# Fitting a helical minibinder to a bacterial ribosomal subunit interface protein

This site on a bacterial ribosomal subunit interface protein mixes two kinds of chemistry. Its helices expose aliphatic side chains and a tyrosine among acidic and basic residues, with polar loops alongside. A binder has to cover the nonpolar surface without stripping water from charged groups and leaving them unpaired.

Target sequence: MNATKGANYMIQVKFKNLDQSELAREIVTERVEVLIEKFKDLSASRIVVTLEMENSPIQAGPDLFSVKLHVFRGRFDGTIVTKSNSNLYVALADVVDHMLEKLNRAGDRERVKERSKARQLGRSSLREV

Starting design, a helical minibinder of 63 residues: SFEEEIREFREMAARARSREEVREAFNRILRQMAASGVDDAEANRFAERLARELLEFLRRLRQ

In silico complex, binder last:
């Protein structure tokens, strides 16, 4: 019950040059919730996901879809990842995976900084320059 | 064919021990299909079917 009530209003989905789709909206929400589950700091953020068909209907050739994740506010404010693919759902999977990698690297950099800082304080020297 | 990919997804989802494992199965099958060189329109239709399967499966797990 309450599938319509499960929407996370920290997540906004935009459609550009692409018809709105309830299926697409639900899948985007489900996929972005994975990010929030792994990085709880994102629960303080607003996540805007833009689904766009880049090629014009006039232009010949295969469709090209892009998916952009943009994080506003909080620890990861200003983080943007965009991925493109001829398949919308592949682009969505790619953008989520890339965002996960990006956020993991940010966390790893913080841990490395803390270890380096602690090691530096406990040792007499580090490179001066 | 789509039939084999859907069956593989259902088998992986049935063996999954968490919702995260079901989502990983979805990604894997989706990417296998995309890498197979199938026509883009056919790939998109399959991706929509697979997405519907994922949402249905996840909904049943909440029960």
């Amino acid at each position: 019950m309450n599938a319509t009530k499960g929407a996370n209003y920290m997540i906004q989905v935009k459609f550009k040059n692409l018809d709105q789709s309830e299926l697409a909206r639900e899948i985007v929400t489900e996929r972005v919730e994975v990010l929030i589950e792994k990085f709880k700091d994102l629960s303080a953020s607003r996540i805007v996901v833009t689904l766009e068909m880049e090629n014009s209907p006039i232009q010949a050739g295969p469709d090209l879809f892009s998916v952009k994740l943009h994080v506003f506010r909080g620890r990861f404010d200003g983080t943007i990842v965009t991925k493109s693919n001829s398949n919308l759902y592949v682009a969505l999977a790619d953008v989520v995976d890339h965002m996960l990698e990006k956020l993991n690297r940010a966390g790893d950099r913080e841990r490395v900084k803390e270890r380096s800082k602690a090691r530096q304080l406990g040792r007499s020297s580090l490179r001066e320059v | 064919s789509f039939e084999e990919e859907i069956r593989e997804f259902r088998e992986m989802a049935a063996r999954a021990r968490s919702r995260e494992e079901v989502r990983e199965a979805f990604n894997r099958i989706l990417r296998q299909m995309a890498a197979s060189g199938v026509d883009d329109a056919e790939a998109n239709r399959f991706a929509e079917r697979l997405a519907r399967e994922l949402l249905e499966f996840l909904r049943r797990l909440r029960q």

All structures and binding outcomes here are computed predictions, and none is measured in an assay. Each mutant carries changes to the binder and is compared with the parent, the best design at that point.

## Helix 2 and the target's loops

L30→W + N44→T is inferior to the starting design by the score. Binder L30 rests against target Y89 and V90, whereas the tryptophan meets Y89 and A93. Threonine keeps the hydrogen bond from position 44 to target N87, but binder A43 loses its backbone bond to N87, and binder A51 and L55 lose some packing. The bulky indole may displace helix 3, though the two changes cannot be separated.

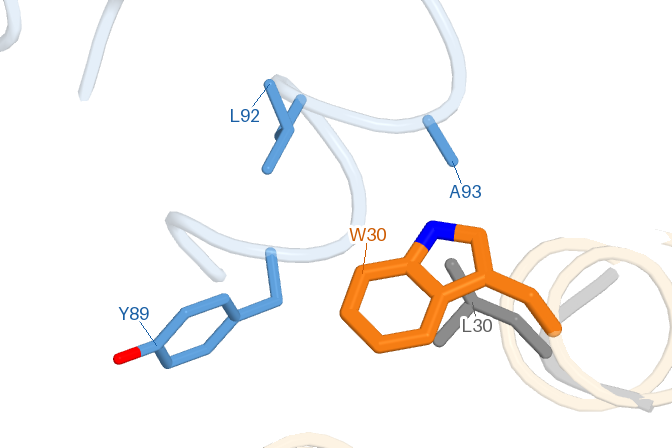
L30→W near target Y89, L92 and A93, with the old binder laid onto the new pose; the old side chain is gray, the new one orange and target residues blue. Dashes in these pictures mark polar contacts in a single prediction; the discussion ignores those that don't recur across predictions.

R31→N is inferior by the score. Binder R31 forms salt bridges with target D94 and D97, while the short, neutral asparagine finds no lasting partner. New bridges from other binder arginines to target E26 and E30 apparently do not make up for leaving the aspartate pair unengaged.

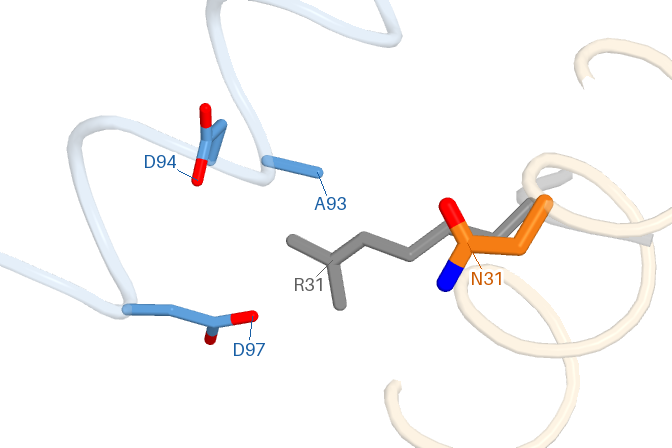
R31→N beside target A93, D94 and D97.

Q32→M + D40→Q proves superior by the score and becomes the parent. Binder position 32 has no stable target contact in either form. In helix 3, binder D40 touches only target P62, but glutamine lies against P62, D63 and S86 and hydrogen-bonds to the backbones of the latter two. It is longer, can donate hydrogen bonds and removes a negative charge near target D63, all plausible benefits, although neither change is tested alone. Binder R19 also gains a salt bridge to target E30.

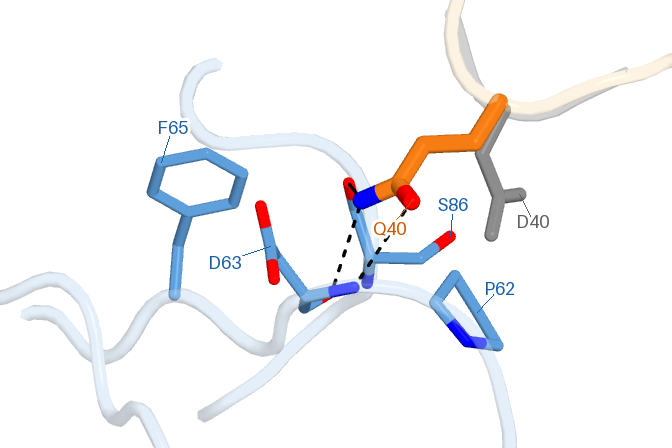
D40→Q among target P62, D63, F65 and S86.

## Helix 3 and the supporting helix 1

For L55→I, the result is inferior by the score. Both isomers sit against target E26 and I27. Elsewhere, helix 2 gains some contacts, while binder R19 loses its bridge to target E30 and binder E48 leaves target L23. Isoleucine branches close to the backbone and suits a helix less well, which may shift the fit.

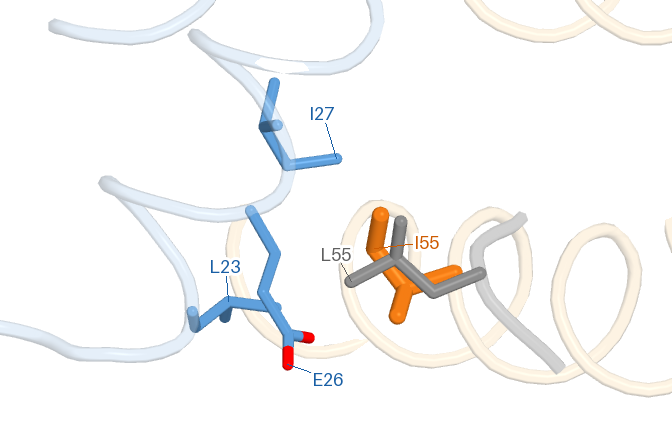
L55→I next to target L23, E26 and I27.

M12→R comes out inferior by the score. Neither side chain at this helix 1 position holds a contact with the target, so the interface offers no explanation.

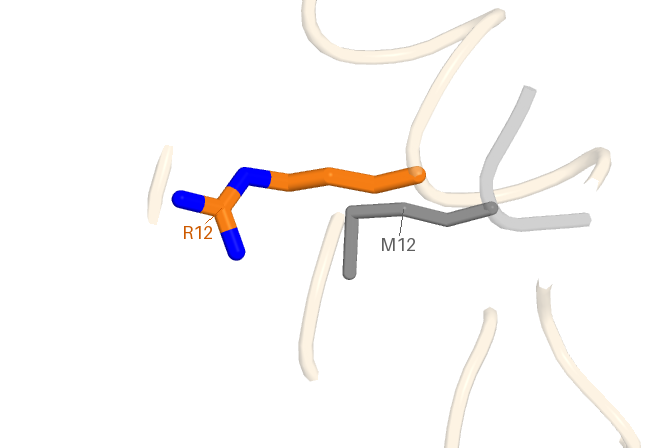
M12→R, with no target residue near enough to draw.

N44→Q is about level with the parent, which stays. Binder N44 hydrogen-bonds to target N87, whereas the longer glutamine only grazes N87, L88 and Y89. Binder Q40 loses its packing against target S86, and binder R62 gains a bridge to target E33. The bond from position 44 appears dispensable, or at least easy to offset.

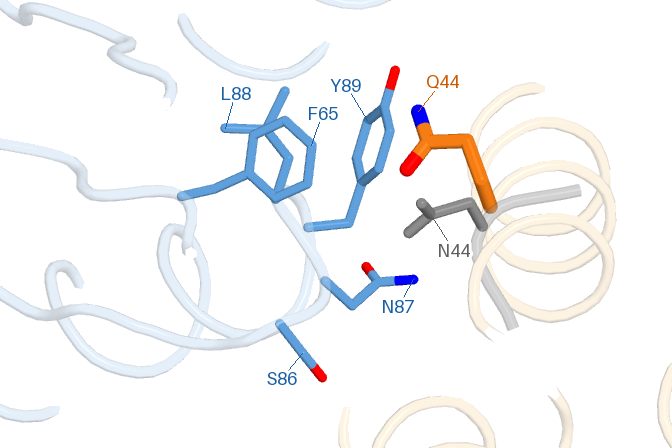
N44→Q with target F65, S86, N87, L88 and Y89.

## Around target L23, I27 and Y89

F26→Y is far superior by the score and is carried forward. Binder F26, in helix 2, has no persistent target contact, and tyrosine just brushes target I27 and Y89. Binder L55 adds packing against target E30, while binder Q40 loses its packing against target S86 and binder N44 its bond to target N87. The added hydroxyl may help the ring fill space at the interface, but such light contacts do not explain so large a gain.

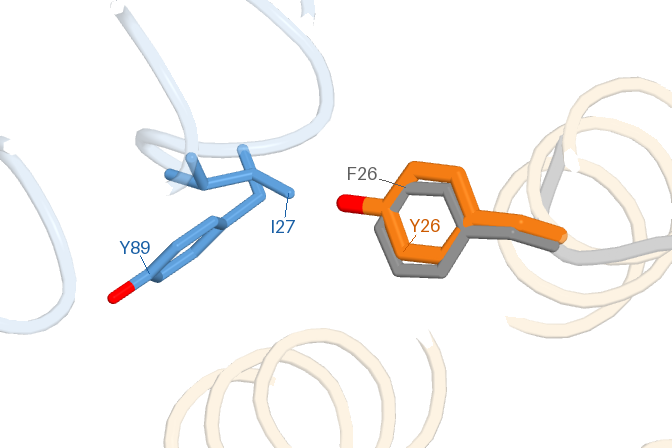
F26→Y facing target I27 and Y89.

R52→F + L54→I is far inferior by the score. In the parent, binder R52 lies against target L23 and binder L54 lightly touches target I27. The mutant cannot be placed reliably on the target, so its contacts are unknown. Trading a charged side chain for an aromatic ring, or adding a branch near the backbone, could disturb helix 3; neither can be singled out.

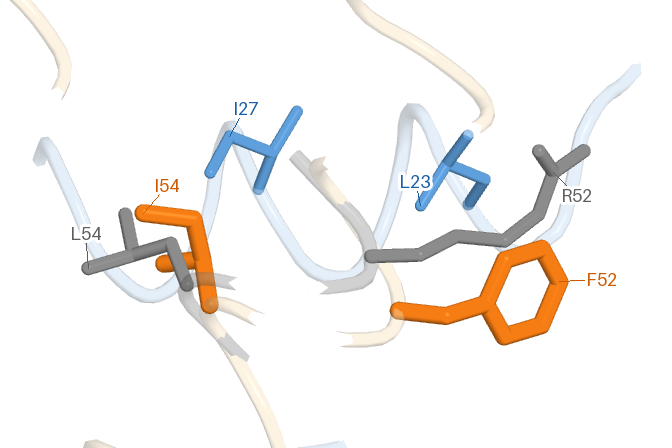
R52→F + L54→I laid onto the earlier design's pose, near target L23 and I27.

## The aspartate pair and the binder's framework

R31→Y scores about the same as the parent and is not kept. The arginine's salt bridges give way to a ring that covers target V90 and A93, with hydrogen bonds to D97 and the backbone of D94. Binder N27 also bonds to target D97, while binder R23 comes near the like charge of target R31. Taken with the asparagine result, this suggests that reaching the patch matters more than carrying a positive charge.

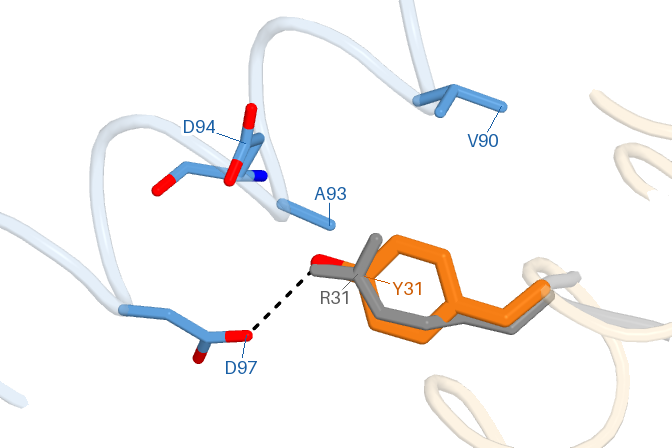
R31→Y beside target V90, A93, D94 and D97.

With R31→Y + L54→F, the score is essentially unchanged. Tyrosine again replaces the salt bridges with packing and hydrogen bonds. Phenylalanine settles against target I27 and E30, where leucine only skims I27, but binder L55 loses its contact with E30. One neighbour's gain may cancel the other's loss.

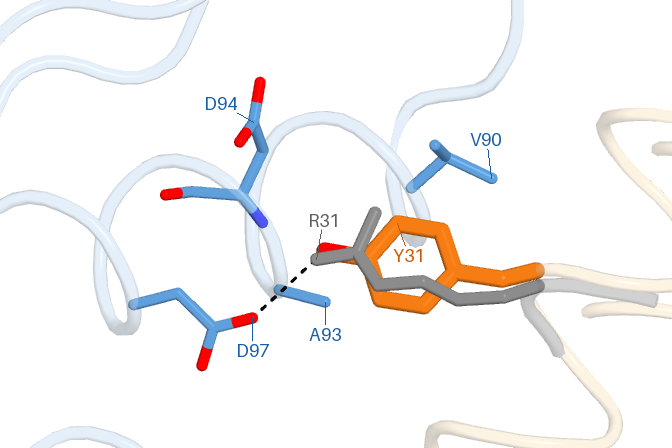
The R31→Y change of this pair, with target V90, A93, D94 and D97.

I6→M is inferior by the score. Position 6, in helix 1, makes no sustained target contact before or after. Binder R23 loses its salt bridge to target E37, and binder Q40 regains packing against target S86. An indirect effect through the binder's own fold is possible.

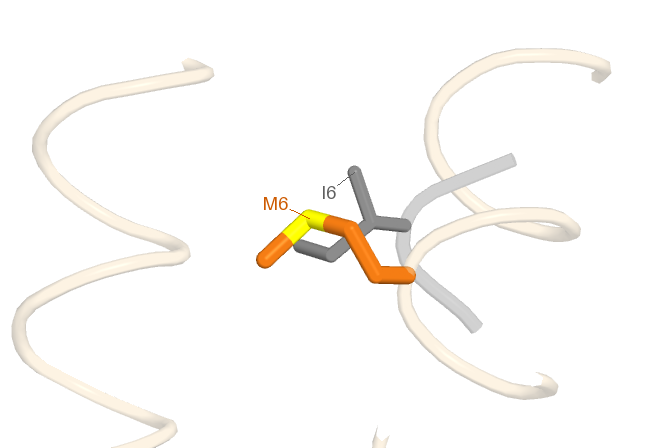
I6→M, with no target residue within drawing range.

M12→R + R31→Y roughly ties with the parent. Position 12 still does not engage the target, and binder Y31 trades the salt bridges for contact with target V90 and hydrogen bonds to D97 and the D94 backbone. The penalty of M12→R alone does not show here, for reasons the contacts leave open.

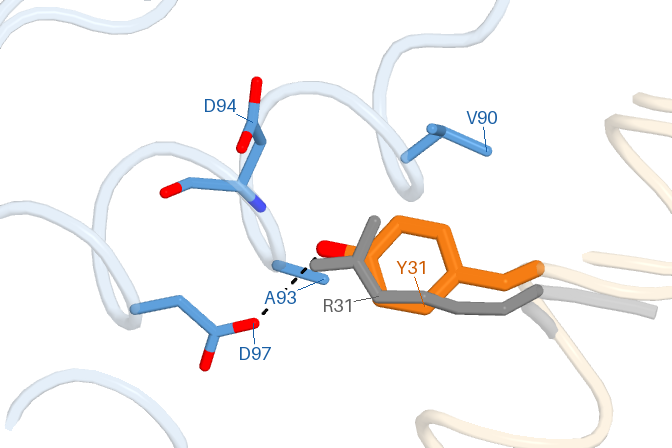
R31→Y in this double mutant, near target V90, A93, D94 and D97.

E56→A leaves the score about where it is. Neither the glutamate nor the alanine at this helix 3 position has a regular partner on the target, so the charge seems to contribute little.

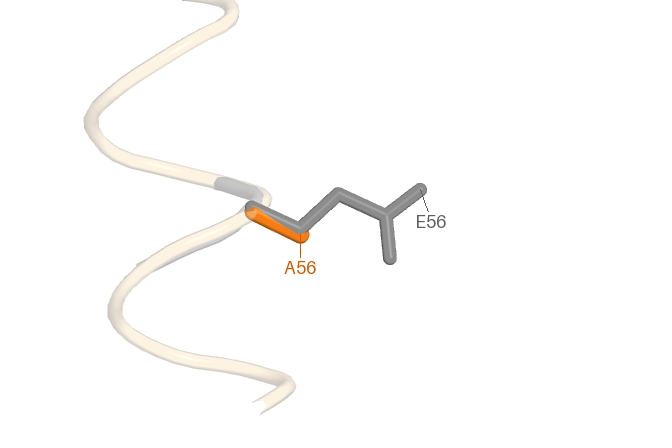
E56→A, with no target residue close enough to show.

N27→E is on a par with the parent. Binder N27 hydrogen-bonds to target R31, and glutamate turns that into a salt bridge. It also places a negative charge near target D97, and binder R19 loses its bridge to target E30. Where opposite target charges sit so close together, attraction to one is probably offset by repulsion from the other.

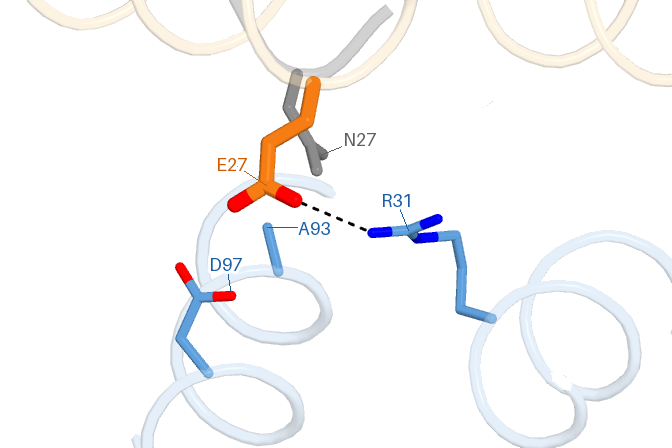
N27→E among target R31, A93 and D97.

R15→A + R31→Y makes no clear difference to the score. Position 15, in helix 1, holds no target contact with either side chain. Binder Y31 leans on target A93 and hydrogen-bonds to D97 and the D94 backbone in place of the salt bridges. The bridge from binder R19 to target E30 disappears again, which suggests it is not essential.

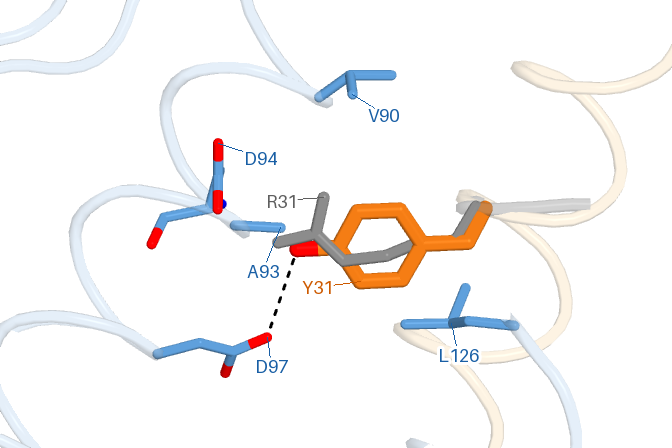
R31→Y with target V90, A93, D94, D97 and L126, the old binder laid onto the new pose.

F2→L + R31→Y is comparable to the parent by the score. Neither residue at binder position 2 engages the target. Binder Y31 covers target V90 and A93 and bonds to D97 and the backbones of both A93 and D94. Even this network seems only to match the arginine's, perhaps because binder R23 again sits near the positive target R31.

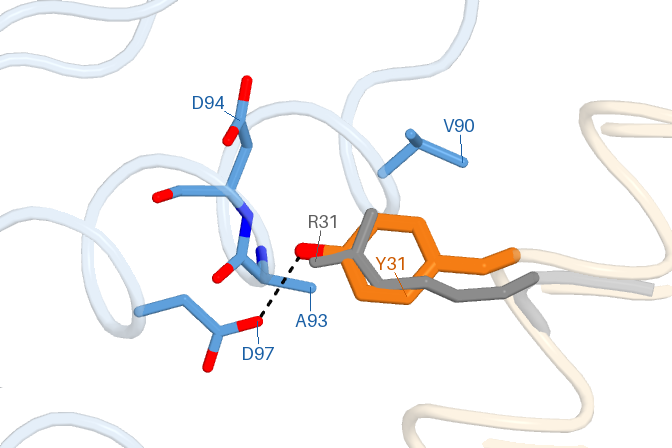
The R31→Y change alongside target V90, A93, D94 and D97.

V22→I is neutral by the score. Neither side chain at this helix 2 position keeps a contact with the target, and the binder appears to absorb the extra carbon without altering the interface.

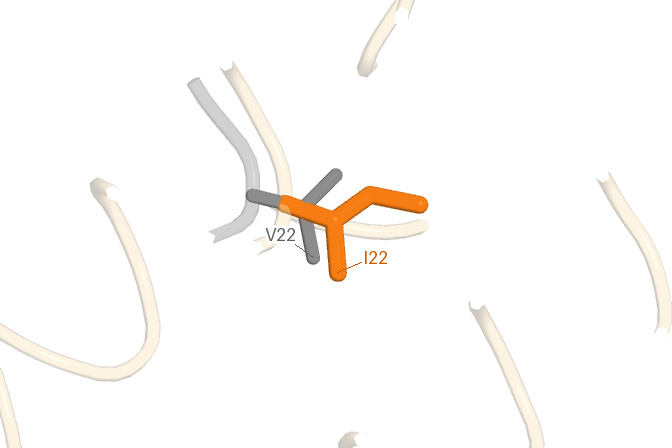
V22→I, with no target residue near enough to appear.

## Small residues against target N87 and Y89

A43→G + A47→S scores about even with the parent and is not adopted. Glycine keeps the hydrogen bond to target N87, as expected for a bond made through the binder's backbone. Serine retains the alanine's contact with target Y89 and adds a bond to N87, while binder R59 bridges to target E26. Both new residues favor a helix less than alanine does, which may offset these additions.

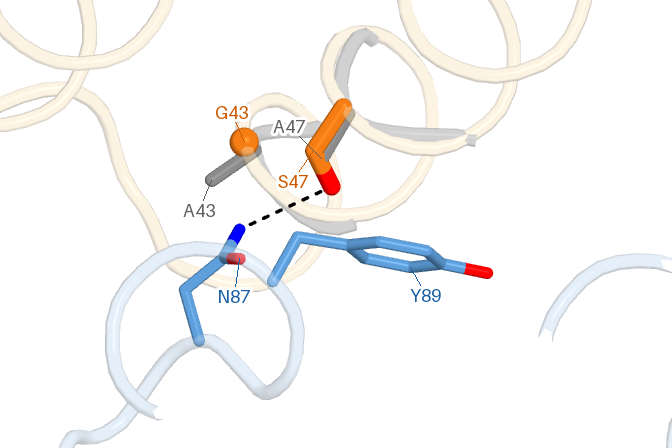
A43→G + A47→S next to target N87 and Y89.

## The whole interface

The best design carries F26→Y + Q32→M + D40→Q. It is far superior to the start by the score, and its interface is predicted with confidence.

Final sequence: SFEEEIREFREMAARARSREEVREAYNRILRMMAASGVDQAEANRFAERLARELLEFLRRLRQ

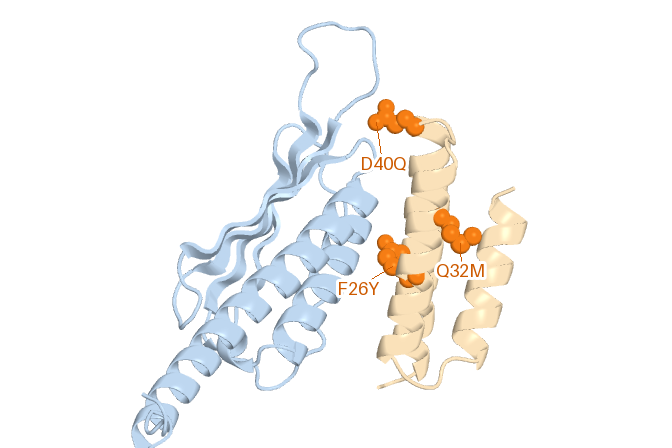
The final complex, with the target pale blue, the binder pale orange and the side chains that differ from the start as orange spheres.

The predictions favor a nonpolar centre built from modest side chains. Binder L30, A34, A47, A51 and L55 together cover target L23, I27, Y89 and V90. Leucine is preferred to isoleucine at binder position 55, and tyrosine is strongly preferred to phenylalanine at 26, despite its light contact.

Around that centre, the predictions favor polar side chains long enough to reach their partners. Binder R19 and R23 pair with target E30, R23 also with target E37, and binder E20 with target K38. Binder position 31 should engage target D94 and D97, through arginine or tyrosine, and a neutral amide at 27 suffices for target R31. Glutamine at binder position 40, introduced together with M32, supplies hydrogen bonds to the target's loop backbone.

For predicted binding, the changes to avoid are a short asparagine at 31, the pair L30→W + N44→T and above all R52→F + L54→I. Helix 1 also deserves care, since I6→M and M12→R are each inferior alone without any steady target contact. An added hydrogen bond or salt bridge does not by itself make a superior design at this site.